# Tuning a nanobody against MBF1

The target is transcription factor MBF1 from Pleistophoridae, possibly a single domain of it.

Target sequence: MSDQDTKPLIIKKYVKKSVKQEEEVSRLVKLDVKGTKIMVHARENMKMTQKDLAGKINKPVSVVRDIEKGEEVERSVVEMVEKTLGVKVLGGK

Starting nanobody, numbered sequentially along its chain: QVQLVESGGGLVQVGGSLRLSCVVSGSIRSFNQIGWYRQAPGKRREMVADIHVIDDTDYAGSVKGRFTISRDNAKKTSYLQMNNVKPEDTGVYYCRLGYYDPYWGQGTQVTVSS

Predicted starting complex, target first:
Amino acid sequence: MSDQDTKPLIIKKYVKKSVKQEEEVSRLVKLDVKGTKIMVHARENMKMTQKDLAGKINKPVSVVRDIEKGEEVERSVVEMVEKTLGVKVLGGK
Amino acid sequence: QVQLVESGGGLVQVGGSLRLSCVVSGSIRSFNQIGWYRQAPGKRREMVADIHVIDDTDYAGSVKGRFTISRDNAKKTSYLQMNNVKPEDTGVYYCRLGYYDPYWGQGTQVTVSS
Repeated sequence: MSDQDTKPLIIKKYVKKSVKQEEEVSRLVKLDVKGTKIMVHARENMKMTQKDLAGKINKPVSVVRDIEKGEEVERSVVEMVEKTLGVKVLGGK
Repeated sequence: QVQLVESGGGLVQVGGSLRLSCVVSGSIRSFNQIGWYRQAPGKRREMVADIHVIDDTDYAGSVKGRFTISRDNAKKTSYLQMNNVKPEDTGVYYCRLGYYDPYWGQGTQVTVSS
């Protein structure tokens, strides 16, 4: 019913990038305690090591390790993690 | 292939209870986030409840305290317990697997009558 053409809708979103996005180039985020738990358990539920996940997002393993410790990281890297794991890890409620 | 099948819908009286089930089958890589959405005639599909891999739950304000989401990881099944149902709970209930590029079920009708 509503699951067709979701990819074209997503493509339209990305095409509408704006100049404001450039002003937020260096946005750093941290996962809270809940977010790190979700990330670790989601990764383990998929039977992935930190190195496996790092490979999937094309980053050094230290980046994944640091995110799971709750250290600051670029928002874009967390979004790659969320896409790979199929789960939201950044807080929002 | 991945398939989501909802069941348990039907007719229920105001103030009554109903339990919906969603069974996920096929070759899935993760069962990390599963949720329930609903759509009433003439309205947009809205989130009802969601549950993450660590059993963290989230609810729409309109159902909080009345509905409970749960899951059984071994059976790849999510449940939605609907208590104290109201006329506005009428609609087609869909389960959703994942966060990006989600899988959807076909839906099950819930009709609340007085």

Every structure and binding effect described here is a computational prediction rather than a measurement.

## CDR2 and its neighbors in CDR1

Q: What is the expected effect of phenylalanine in place of the nanobody's Ile54, together with asparagine in place of Asp58?

A: Binding is expected to weaken. In the starting design, Ile54 rests against Lys37, Ile38 and His41 on a target helix, while Asp58 forms a salt bridge with the target's Lys93. The new design cannot be placed reliably on the target, and this pair alone cannot tell us which mutation is responsible.

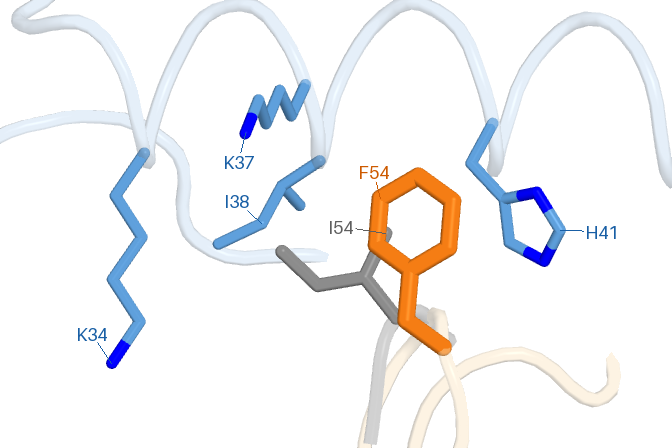
Phenylalanine in place of Ile54 near target Lys34, Lys37, Ile38 and His41, with the old side chain gray, the new one orange and target residues blue. Each close-up shows one of several predicted models, with close polar atoms joined by dashes; a bond that most other predictions lack is treated as absent in the text.

Q: Does a design with isoleucine in place of His52 fare worse than the best design so far?

A: Yes, it is predicted to bind less well. His52, in CDR2, lies against the target's Ile38 and Val87. Isoleucine might seem a natural partner for those greasy residues, yet no dependable binding arrangement emerges. Its branched shape or lack of polar atoms may suit the spot poorly.

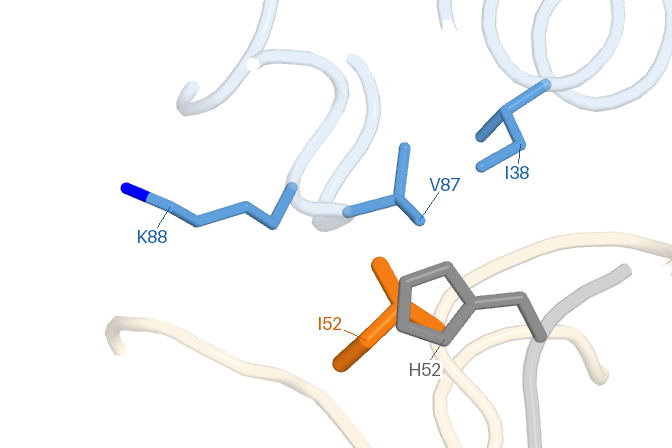
Isoleucine in place of His52, laid onto the earlier design's pose, with target Ile38, Val87 and Lys88.

Q: Should we expect tyrosine in place of Asp56 to leave binding intact, or change it?

A: Predicted binding stays about the same. Tyrosine gives up the aspartate's salt bridge with the target's Lys34, but still leans on that lysine and also reaches Ile38. Nearby, the nanobody's Val53 loses touch with target Asn45. The added packing may offset these losses, and Asp56 stays.

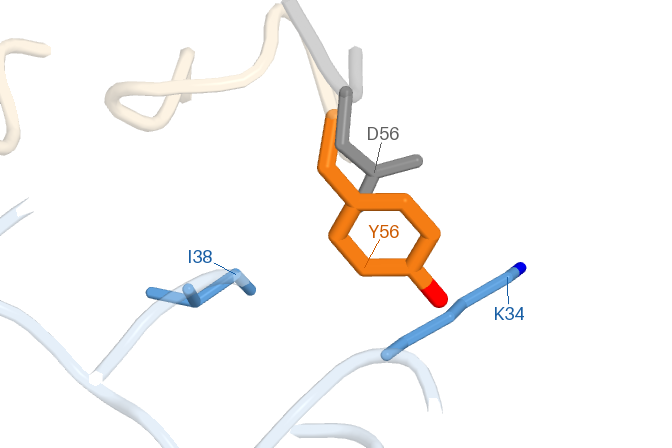
Tyrosine in place of Asp56, with target Lys34 and Ile38.

Q: Is leucine in place of Gln33 a downgrade?

A: No, it is computed to be a lateral move. Gln33, in CDR1, sits against Val87 in a target loop and hydrogen bonds to the backbone of Lys88. Leucine keeps the Val87 contact but cannot make the bond, and the nanobody's His52 slips off Val87. The hydrogen bond looks dispensable, but with nothing gained, the starting design stands.

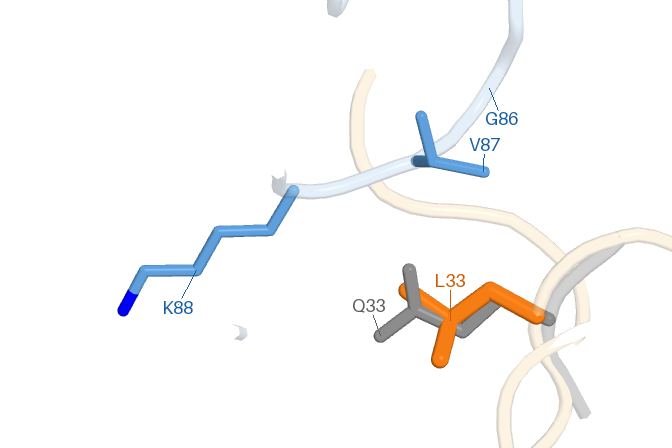
Leucine in place of Gln33, with target Gly86, Val87 and Lys88.

Q: What should tryptophan in place of Ile54, plus glutamate in place of Asp58, do to binding?

A: They are expected to diminish it. Glutamate keeps the charge that pairs with the target's Lys93, whereas tryptophan brings far more bulk to the patch at Lys37, Ile38 and His41. The design finds no convincing position. Crowding at 54 would fit the phenylalanine result too, though both designs also alter 58.

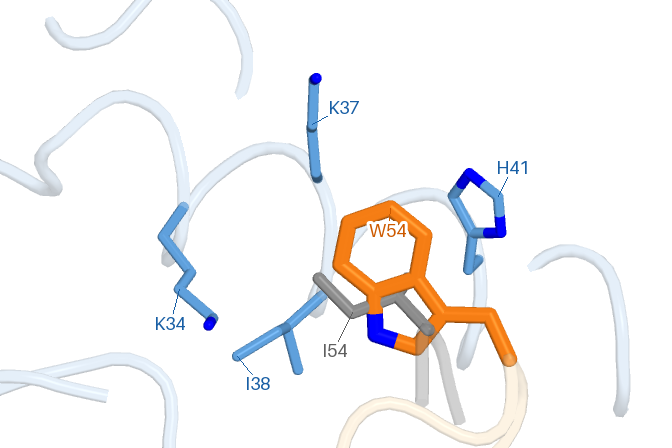
Tryptophan in place of Ile54, with target Lys34, Lys37, Ile38 and His41.

Q: With phenylalanine in place of Asn32 and glutamate in place of Asp56, is binding worse than in the best design so far?

A: Yes, it is modelled as worse, and its placement becomes uncertain. Asn32, in CDR1, nestles against the target's Ala42 and Val87 and hydrogen bonds to Asn45 and the Leu85 backbone. A phenyl ring is larger and cannot supply those bonds, while glutamate merely lengthens the acid facing target Lys34. Position 32 is the likelier cause, though it is not tested alone.

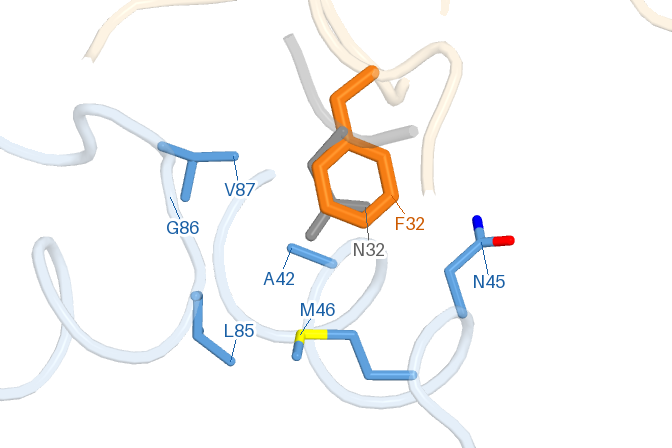
Phenylalanine in place of Asn32, with target Ala42, Asn45, Met46, Leu85, Gly86 and Val87.

Q: Does lysine in place of Arg29 preserve binding, or alter it?

A: Binding is predicted to remain much as it is. Either side chain at this CDR1 position only grazes the target's Met46, and both are positive, so little changes. The starting design remains the best design so far.

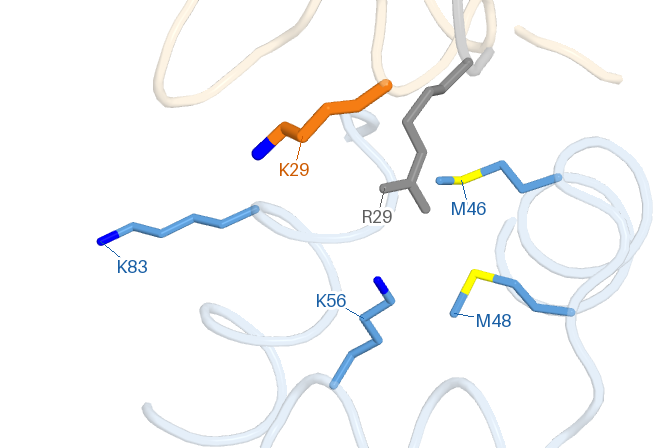
Lysine in place of Arg29, with target Met46, Met48, Lys56 and Lys83.

## Position 58 and the target's tail

Q: Should a design with valine in place of Ile28 and asparagine in place of Asp58 be considered a downgrade?

A: No, it is a predicted upgrade, and both mutations carry forward. Neither residue at 28, in CDR1, makes lasting contact with the target. Asparagine at 58 drops the salt bridge to Lys93, the last residue of the target chain, and finds no regular partner. Meanwhile, the backbone of the nanobody's Phe31 gains a hydrogen bond to target Asn45. This design alone cannot divide the credit.

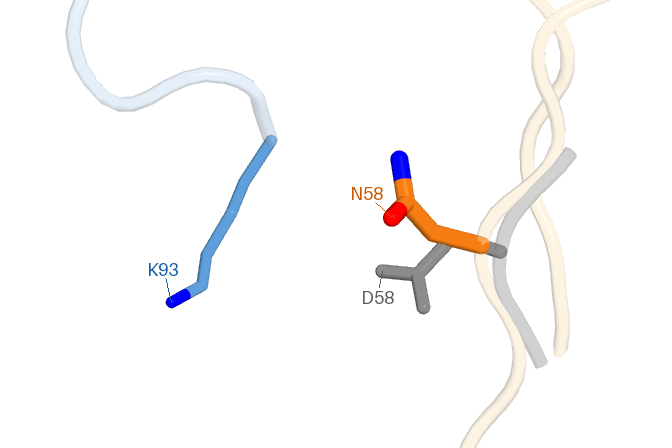
Asparagine in place of Asp58, with target Lys93.

Q: What do we expect from aspartate in place of Asn58, with Val28 kept?

A: We expect weaker binding. The salt bridge with the target's Lys93 returns, and the bond from the nanobody's Phe31 to target Asn45 disappears. This reversal isolates asparagine as a real contributor to the predicted gain. A salt bridge to a chain end, which is often mobile, may be worth less than a good fit against the helix.

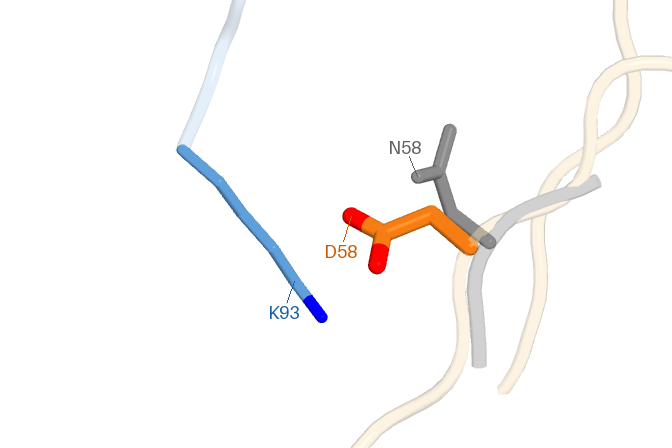
Aspartate in place of Asn58, with target Lys93.

Q: Is arginine in place of Asn58 worse than the best design so far?

A: Yes, predicted binding falls. Arginine lies against the target's Lys93, bringing like charges together, and the nanobody's Phe31 again loses its bond to target Asn45. Since both charges trail neutral asparagine, engaging Lys93 at all may shift the nanobody unfavorably. Asn58 stays.

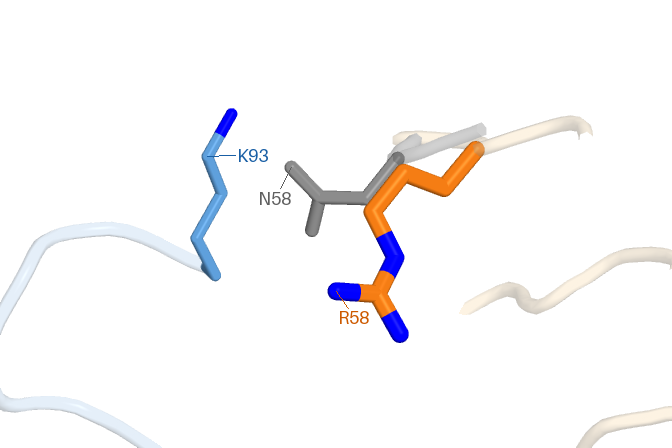
Arginine in place of Asn58, with target Lys93.

## The CDR3 edge and the middle of CDR2

Q: Would arginine in place of Asp101 leave binding as it is, or change it?

A: It is expected to change it for the worse. Asp101, in CDR3, has no consistent partner on the target at this stage. Arginine puts a positive charge close to the target's Lys83, and repulsion plausibly explains the loss.

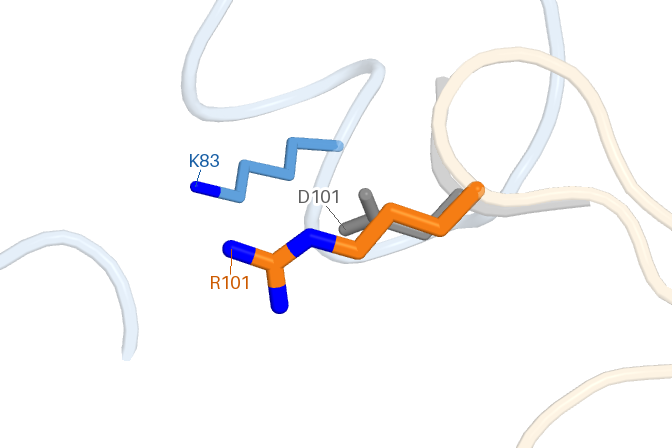
Arginine in place of Asp101, with target Lys83.

Q: Does alanine in place of Val53 count as a downgrade?

A: Yes, a large one in the predictions. Val53, in CDR2, fits against His41, Ala42 and Asn45 on the target helix. With alanine, the nanobody has no well-defined position. Trimming the valine probably leaves a gap where close nonpolar packing matters.

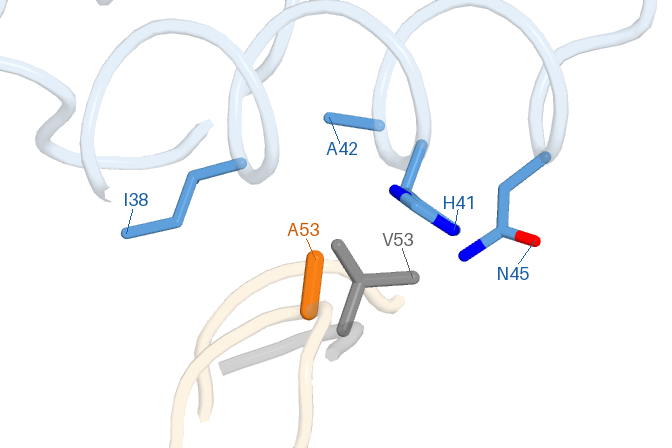
Alanine in place of Val53, with target Ile38, His41, Ala42 and Asn45.

Q: What is the expected effect of isoleucine in place of His52, now alongside Val28 and Asn58?

A: Binding is expected to drop sharply. In the best design so far, His52 only brushes the target's Ile38, Val87 and Lys88, yet isoleucine again leaves the complex uncertain. Such light contacts do not explain so large a loss, which may instead involve the shape of CDR2.

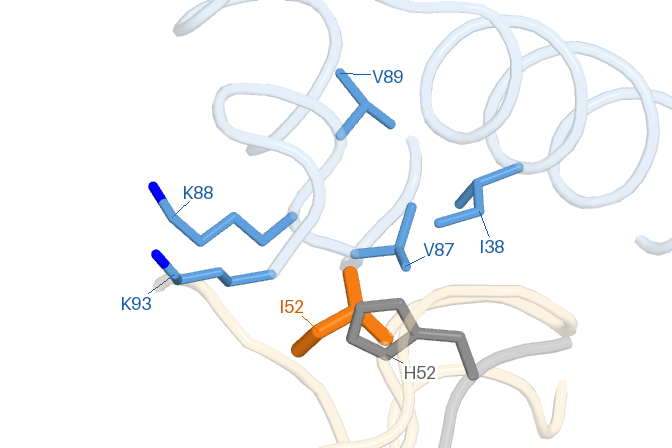
Isoleucine in place of His52, overlaid on the earlier design's pose, with target Ile38, Val87, Lys88, Val89 and Lys93.

## CDR3 and the helix around Glu82

Q: Is a design with arginine in place of Tyr100 worse at binding than the best design so far?

A: No, it is predicted to be far better, and the mutation is kept. Tyr100 hydrogen bonds to the target's Glu82 and rests on Glu82 and Lys83. Arginine keeps that packing, extends it to Glu79 and forms a salt bridge with Glu82. Its CDR3 neighbors join in: Tyr99 now meets Glu82, and Asp101 settles against Lys83 in a salt bridge. Matching charges across this helix appears to seat the whole loop.

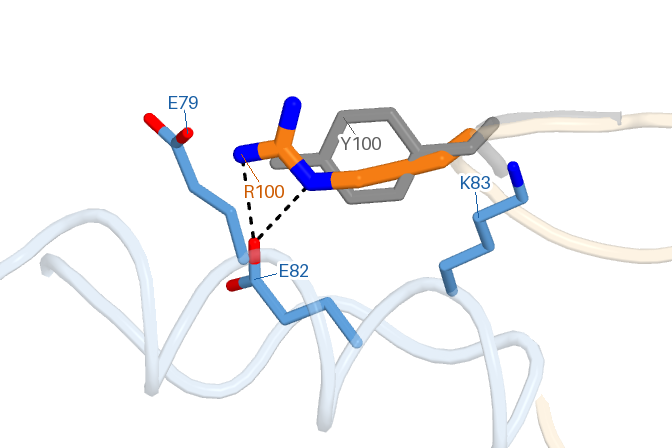
Arginine in place of Tyr100, with target Glu79, Glu82 and Lys83.

Q: Should arginine in place of Tyr99, together with lysine in place of Arg100, leave binding intact or change it?

A: They change predicted binding greatly, for the worse, and no trustworthy arrangement remains. Tyr99 spans the target's Glu82, Val87 and Lys88, so arginine there removes an aromatic ring and may bring a positive charge near Lys88. Lysine at 100 keeps the charge facing target Glu79 and Glu82 but lacks arginine's broad, flat tip. Either mutation could be responsible.

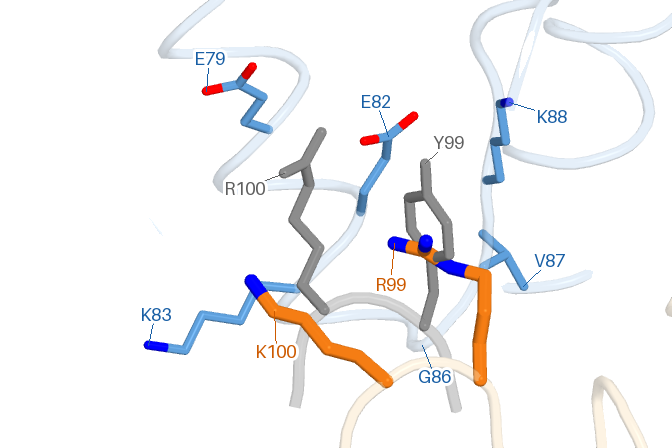
Arginine in place of Tyr99 and lysine in place of Arg100, with target Glu79, Glu82, Lys83, Gly86, Val87 and Lys88.

## CDR2 beside Ile38 and Val87

Q: Is asparagine in place of His52 a downgrade from the best design so far?

A: No, it is a computed upgrade, and it carries forward. Histidine here lies against the target's Val87, whereas asparagine only skims Ile38 and Val87, so the contacts do not explain the gain. Taken with the isoleucine results, it suggests that this position prefers a compact polar side chain.

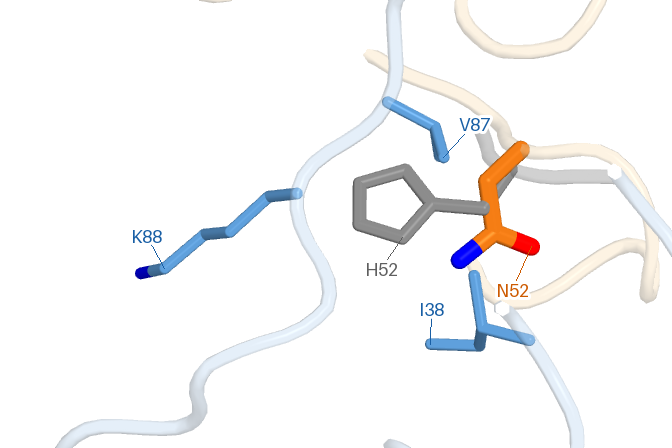
Asparagine in place of His52, with target Ile38, Val87 and Lys88.

## What MBF1 wants from a binder

The best design overall has valine in place of Ile28, asparagine in place of both His52 and Asp58, and arginine in place of Tyr100. It is predicted to bind far better than the starting design, with a confidently modelled interface.

Final sequence: QVQLVESGGGLVQVGGSLRLSCVVSGSVRSFNQIGWYRQAPGKRREMVADINVIDDTNYAGSVKGRFTISRDNAKKTSYLQMNNVKPEDTGVYYCRLGYRDPYWGQGTQVTVSS

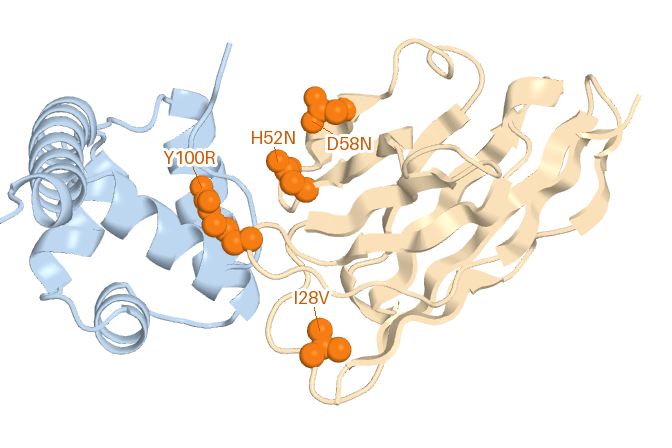
The final complex, with the target pale blue, the nanobody pale orange and side chains that differ from the start as orange spheres.

Along the target helix from Lys37 to Asn45, the predictions favor medium-sized, branched nonpolar residues, the nanobody's Val53 and Ile54. Beside them, Asn32 bridges that helix and the target's Leu85 and Val87, while the Phe31 backbone and framework Asn73 also hydrogen bond to target Asn45.

In CDR3, they favor complementary charges: Arg100 forms salt bridges with target Glu79 and Glu82, and Asp101 with Lys83, while Tyr99 covers Glu82, Val87 and Lys88. Small, neutral, polar asparagine does best at nanobody positions 52 and 58. Positions 29, 33 and 56 tolerate the replacements tried.

The predictions argue against alanine at 53, isoleucine at 52, arginine at 101 and either charge at 58. Aromatic rings at 32 or 54, arginine at 99 and lysine at 100 also look risky, although each is tested only alongside another mutation.